Binder design against a metal-sulfur cluster assembly factor from Pallidibacillus

Target sequence: MTIEDKIYEELKFVFDPEFGVSIVDLGYIYQLHVDEQYNVKITMTCISESVQIQDWLKSGVEFAVASVDGIKSVTVELVSEPKWNPSMMKKSIKNELIGIKEK

Starting minibinder: SSVFRPPSEELRDAAVELAERMGVPKGAKVRAAENENFVFLKFPGYQIFGFPKSMLRRFIRENQ

A model of the two together, with the target as the first chain:
Amino acid sequence: MTIEDKIYEELKFVFDPEFGVSIVDLGYIYQLHVDEQYNVKITMTCISESVQIQDWLKSGVEFAVASVDGIKSVTVELVSEPKWNPSMMKKSIKNELIGIKEK
Amino acid sequence: SSVFRPPSEELRDAAVELAERMGVPKGAKVRAAENENFVFLKFPGYQIFGFPKSMLRRFIRENQ
């Protein structure tokens, strides 16, 4: 199991509070990079325009990643580009959230 | 970037009690940390809980 795999496993426990769904399943994680010194950089988005929700999610991601043994540092960058859209969601979650009718 | 440190015992205990009221079994193993604004809790098998410190302080005051 790679360090990246361990990071993604922890990130599955970070939930968007408006959707009640893991941010991994929502497709919020655009890029994850781990350098040779175990410094982690995450580029991610958030659907909510609420600064409070954005700060909560950013902090929650930092907490989740910091829990992985061997990580030296965590940098999370919230971005608005590329703009999030429903095709970024895991298909099973998209069907549950947007509607079963699309099947 | 947030700097995480162990929460004060008072804030951690309040956060754990709130998580227990939300369905976490009493006495469950927990990893806890705080930054400037939040206390975070991770229990095995549960979503990460994040509580604003202002919420925890109000909870402590109301339950003394």

All structures and effects described here were computed, and none came from a measurement.

1. A32F vs. the starting binder, which was the first working design: predicted to be weaker. Neither alanine nor phenylalanine at this first-strand position made steady contact with the target, but binder K42 lost its packing against target F13. The bulky ring may have disturbed the binder's sheet.

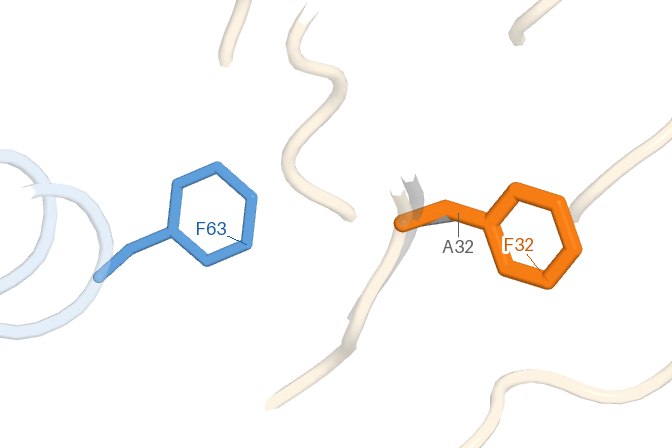
A32F near target F63, with the old side chain gray, the new one orange and the target blue, as in every close-up. Each close-up shows one of several predicted models, with close polar atoms joined by dashes; the text counts only contacts that most of the models share.

2. Mutant G45N had greatly diminished predicted binding. Both residues only grazed target F13, while binder K42 traded its packing on F13 for a salt bridge with target E10. Glycine permits backbone angles that are costly for other residues, and this loop may have needed that freedom.

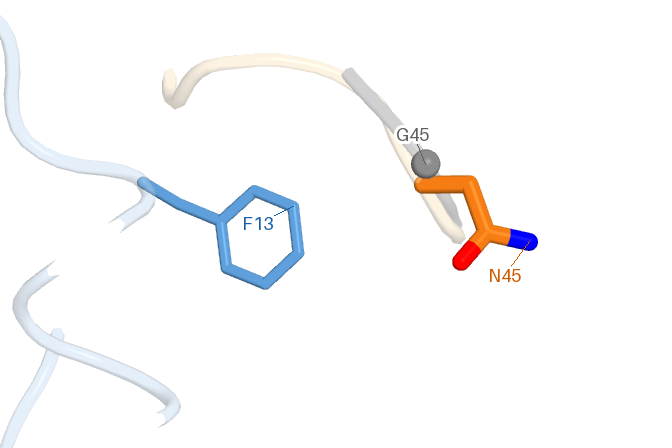
G45N beside target F13.

3. The thing to know about F40S is that it weakened the modelled interaction. From the binder's second strand, the phenylalanine had covered target S59, G60 and F63, whereas serine reached only F63. Having no side chain, G60 leaves room on the target helix that a large ring probably filled well.

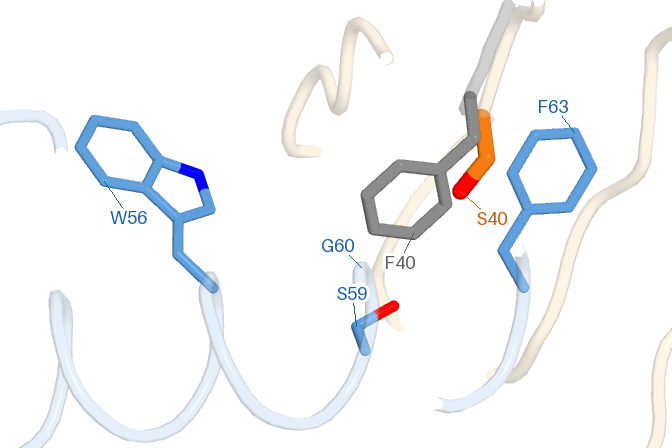
F40S with target W56, S59, G60 and F63.

4. K42L likely made the binder much looser than the working design. The second-strand lysine had lain against target F13 and F63, but the mutant could not be placed on the target reliably, so its contacts were unknown. A shorter, uncharged side chain was apparently a poor replacement.

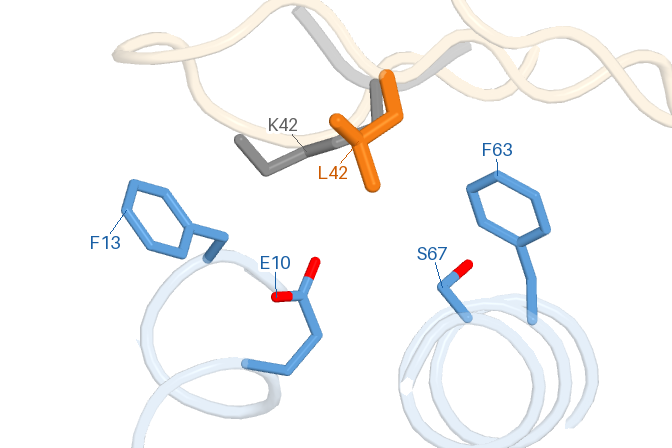
K42L with target E10, F13, F63 and S67.

5. The L41I variant was predicted to bind about as strongly as the working design, which stayed unchanged. Either residue only brushed target F63. Strand side chains point to alternate faces, so binder position 41 probably faced the binder's own interior, where a similar hydrophobic residue could serve.

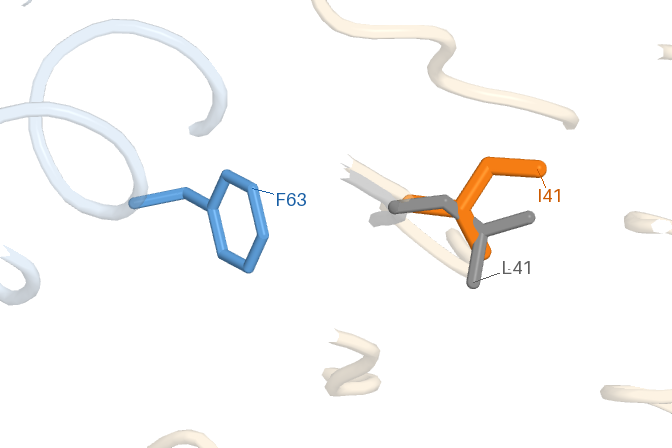
L41I near target F63.

6. A32D vs. the working design: about equivalent in prediction, and not kept. The aspartate came only marginally into contact with target F63. Since this position tolerated a charge, the earlier trouble with phenylalanine was more plausibly a matter of bulk.

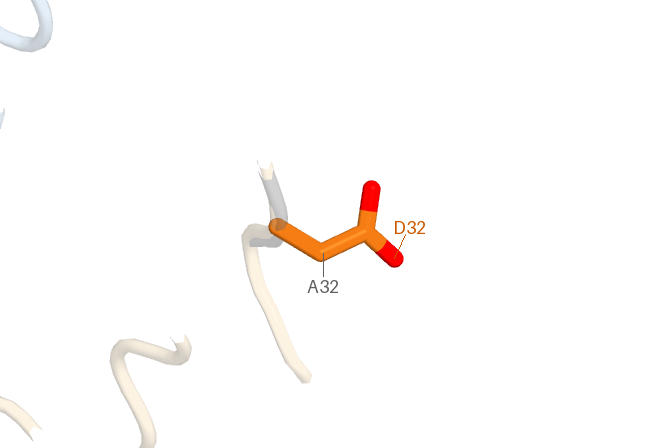
A32D, with no target residue near enough to be drawn.

7. Mutant S2L roughly preserved predicted binding and was not adopted. In the binder's N-terminal loop, serine had hydrogen-bonded to target E62, while leucine instead rested against target A66, K72 and S73. The new packing may simply have offset the lost bond.

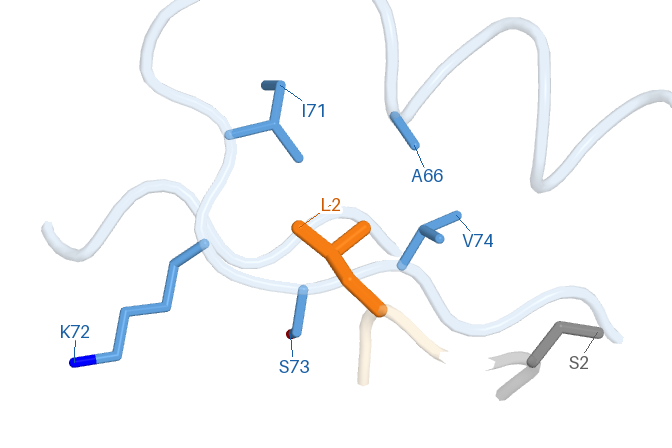
S2L, with the old binder laid onto the new pose, and target A66, I71, K72, S73 and V74.

8. R31I left the modelled interaction essentially alone and was not kept either. The first-strand arginine had packed against target F63 and S67 and hydrogen-bonded to S67, whereas isoleucine scarcely reached F63. Binder K42 left target F13, formed a salt bridge with target E10 and took over the bond to S67, which perhaps compensated.

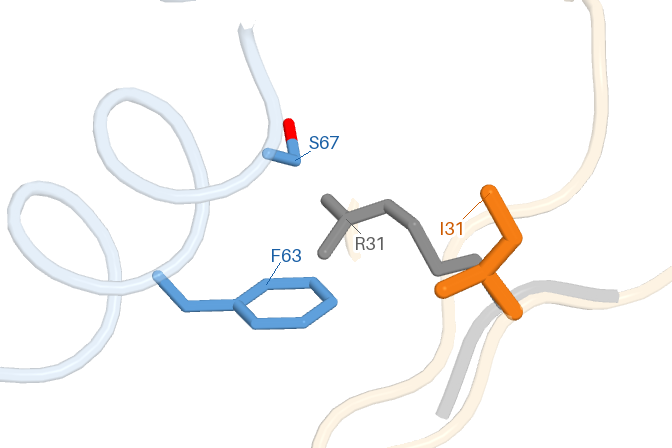
R31I with target F63 and S67.

9. K42R likely made the binder tighter, and this mutant became the working design. Arginine kept the packing against target F13 and F63 and added a salt bridge to target E10, although binder R31 stopped packing on target F63 and S67. In the G45N and R31I mutants, lysine had reached E10 only while giving up F13. Arginine's length and flat, charged end apparently let it do both jobs, which leucine could not have done.

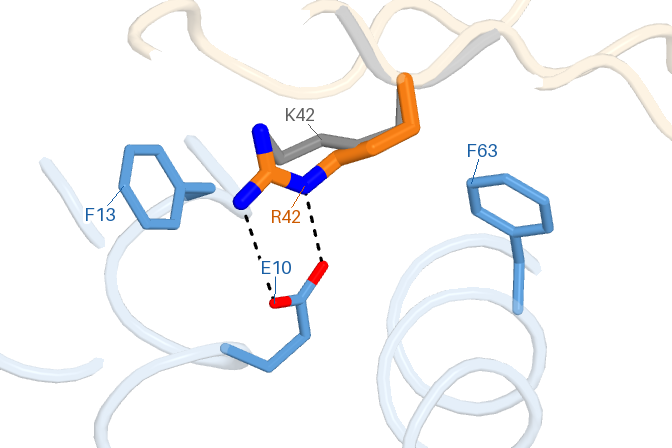
K42R with target E10, F13 and F63.

10. The F4E variant was predicted to bind far less strongly than the working design. In the N-terminal loop, the ring had packed against target E62 and F63, but glutamate merely skimmed target A66. Renewed contacts from binder R31 to target F63 and S67 did not make up for this. The substitution removed a nonpolar surface and probably also brought repulsion from E62.

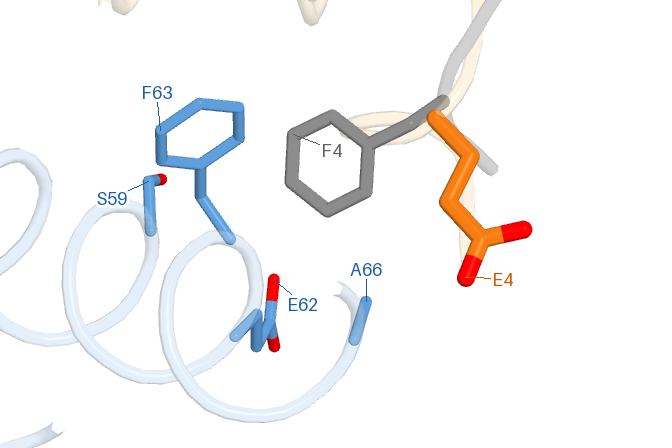
F4E with target S59, E62, F63 and A66.

11. I48D vs. the working design: much weaker in prediction. This binder loop residue kept its backbone-to-backbone hydrogen bond with target F13 and still touched target F13 and F63, but it lost target A64. Binder R42 gained a hydrogen bond to the backbone of target E10. Stripping water from a carboxylate between aromatic rings was the likely cost.

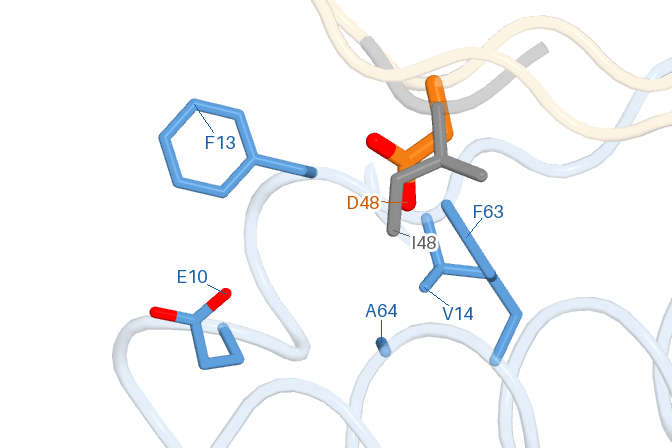
I48D with target E10, F13, V14, F63 and A64.

12. Mutant I48Y had diminished predicted binding. Tyrosine retained the isoleucine's contacts, added packing against target E10 and V14, and hydrogen-bonded to target E10 and S67. However, binder R42 came off target F63, and binder F38 came off target S59. The larger ring may have crowded its neighbors, so a richer set of contacts at one position need not mean a better interface.

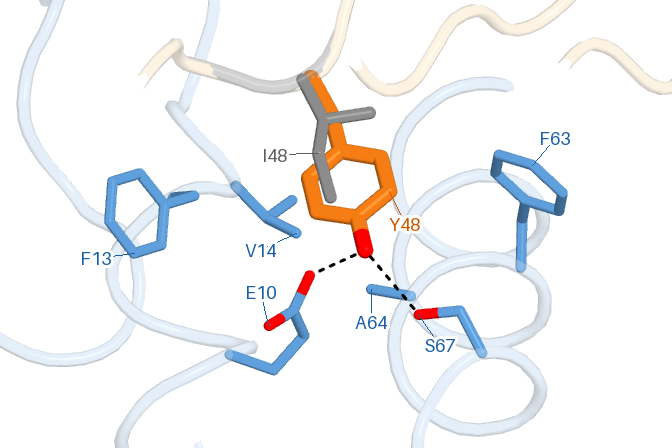
I48Y with target E10, F13, V14, F63, A64 and S67.

13. The thing to know about G50P is that it sharply weakened the modelled interaction. The third-strand backbone still hydrogen-bonded to target W56, and proline added packing against that residue. Elsewhere, binder F4 and R31 gained packing, but binder N35 lost its bond to target S59 and binder F40 left target G60. The rigid ring probably distorted the strand or held it away from the target.

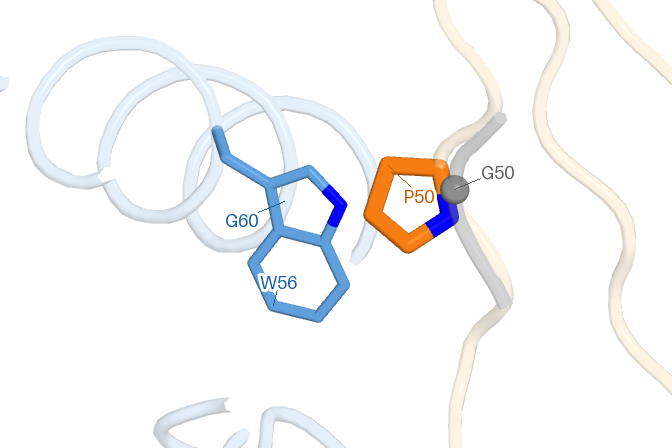
G50P with target W56 and G60.

14. F38Y likely made the binder tighter, and it joined K42R in the working design. The second-strand phenylalanine had packed against target D55, W56 and S59. Tyrosine stayed on W56 and S59 and hydrogen-bonded to D55, while binder R31 regained packing on target S67. The gain plausibly came from giving the carboxylate a polar partner without sacrificing the ring.

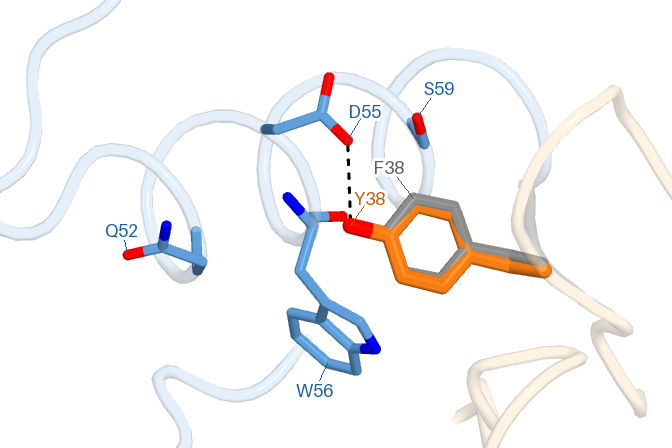
F38Y with target Q52, D55, W56 and S59.

15. The F40D variant was predicted to bind much less strongly than the working design. The ring that had covered target S59, G60 and F63 was gone, and no trustworthy bound arrangement emerged. Together with F40S, this suggested that the site needed a large nonpolar side chain, and that charge suited it even less than a small polar group.

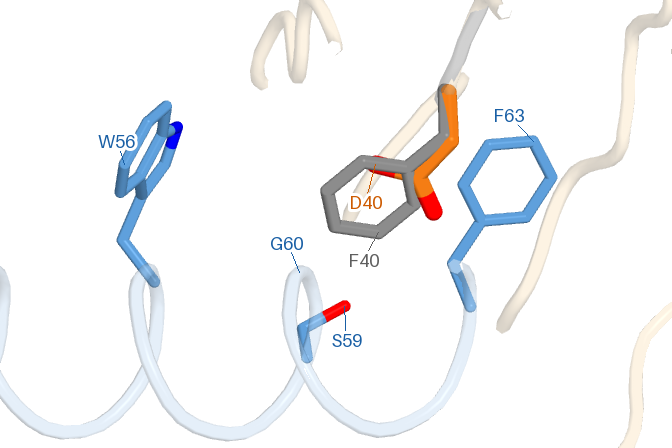
F40D with target W56, S59, G60 and F63.

16. F4W vs. the working design: predicted to be stronger, and carried forward. Tryptophan kept the packing against target E62 and F63, extended it to target S59 and hydrogen-bonded to E62. Binder F40 also gained contact with target W56. The indole offers a broader surface and an NH donor, which probably suited the acidic neighbor that glutamate would have repelled.

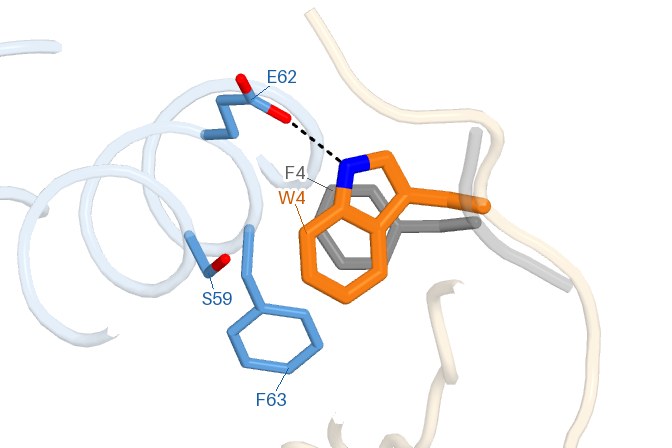
F4W with target S59, E62 and F63.

17. Mutant L41H had greatly diminished predicted binding. Like leucine, histidine hardly touched target F63, and binder S1 even gained a hydrogen bond to the backbone of target V74. The contacts did not explain the loss. Given that isoleucine was tolerated, a polar ring may have upset the binder's internal packing.

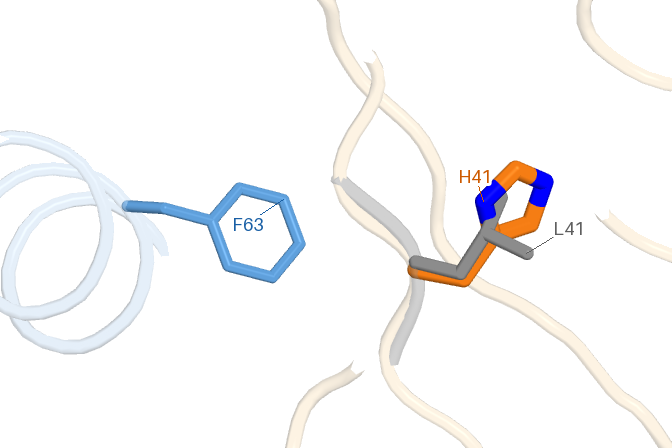
L41H near target F63.

18. G50N severely weakened the modelled interaction and was not kept. Asparagine retained the backbone bond to target W56 and added packing and further hydrogen bonding with it. Yet binder W4 shifted toward target A66, losing its packing on target S59 and its bond to target E62, and binder S2 lost its backbone bond to E62. As with proline, a side chain here seemed to win local contacts by displacing the rest of the binder.

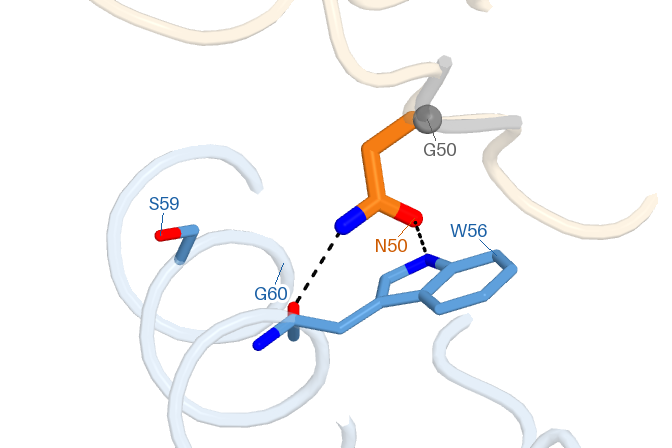
G50N with target W56, S59 and G60.

The best design overall was F4W+F38Y+K42R. It was predicted to bind far better than the starting binder, and its interface was modelled with confidence.

Final sequence: SSVWRPPSEELRDAAVELAERMGVPKGAKVRAAENENYVFLRFPGYQIFGFPKSMLRRFIRENQ

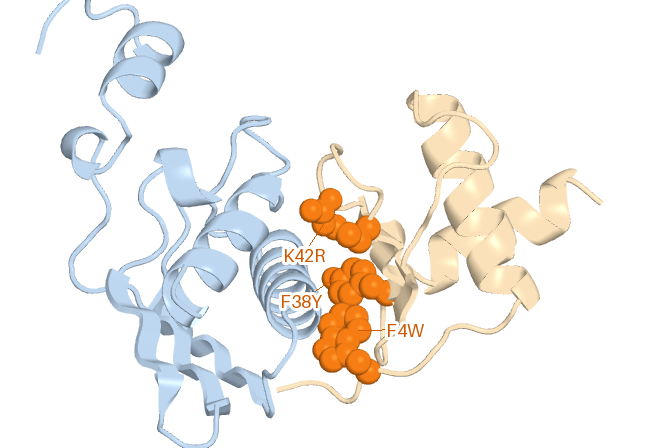
The whole final complex, with the target pale blue, the binder pale orange and the side chains that differ from the start shown as orange spheres.

The predictions favored a binder that covered the target's helical surface from W56 to A64, together with nearby F13, using large nonpolar groups. These were an aromatic ring at binder position 40, over target G60 and F63, and a medium-sized hydrophobic residue such as isoleucine at binder position 48, against target F13, F63 and A64. Glycine was preferred at binder position 50, where the backbone bonded to target W56, and in the loop at 45. Binder position 41 did best with an aliphatic residue, while binder positions 2 and 31 each accepted a hydrophobic replacement.

Around that center, the predictions favored side chains that kept their packing while pairing with an acidic target residue: binder W4 with target E62, binder Y38 with target D55, and binder R42 with target E10. They disfavored acidic residues at binder positions 4, 40 and 48, a small polar residue at 40, leucine at 42, histidine at 41, bulky rings at 32 and 48, and replacement of either glycine.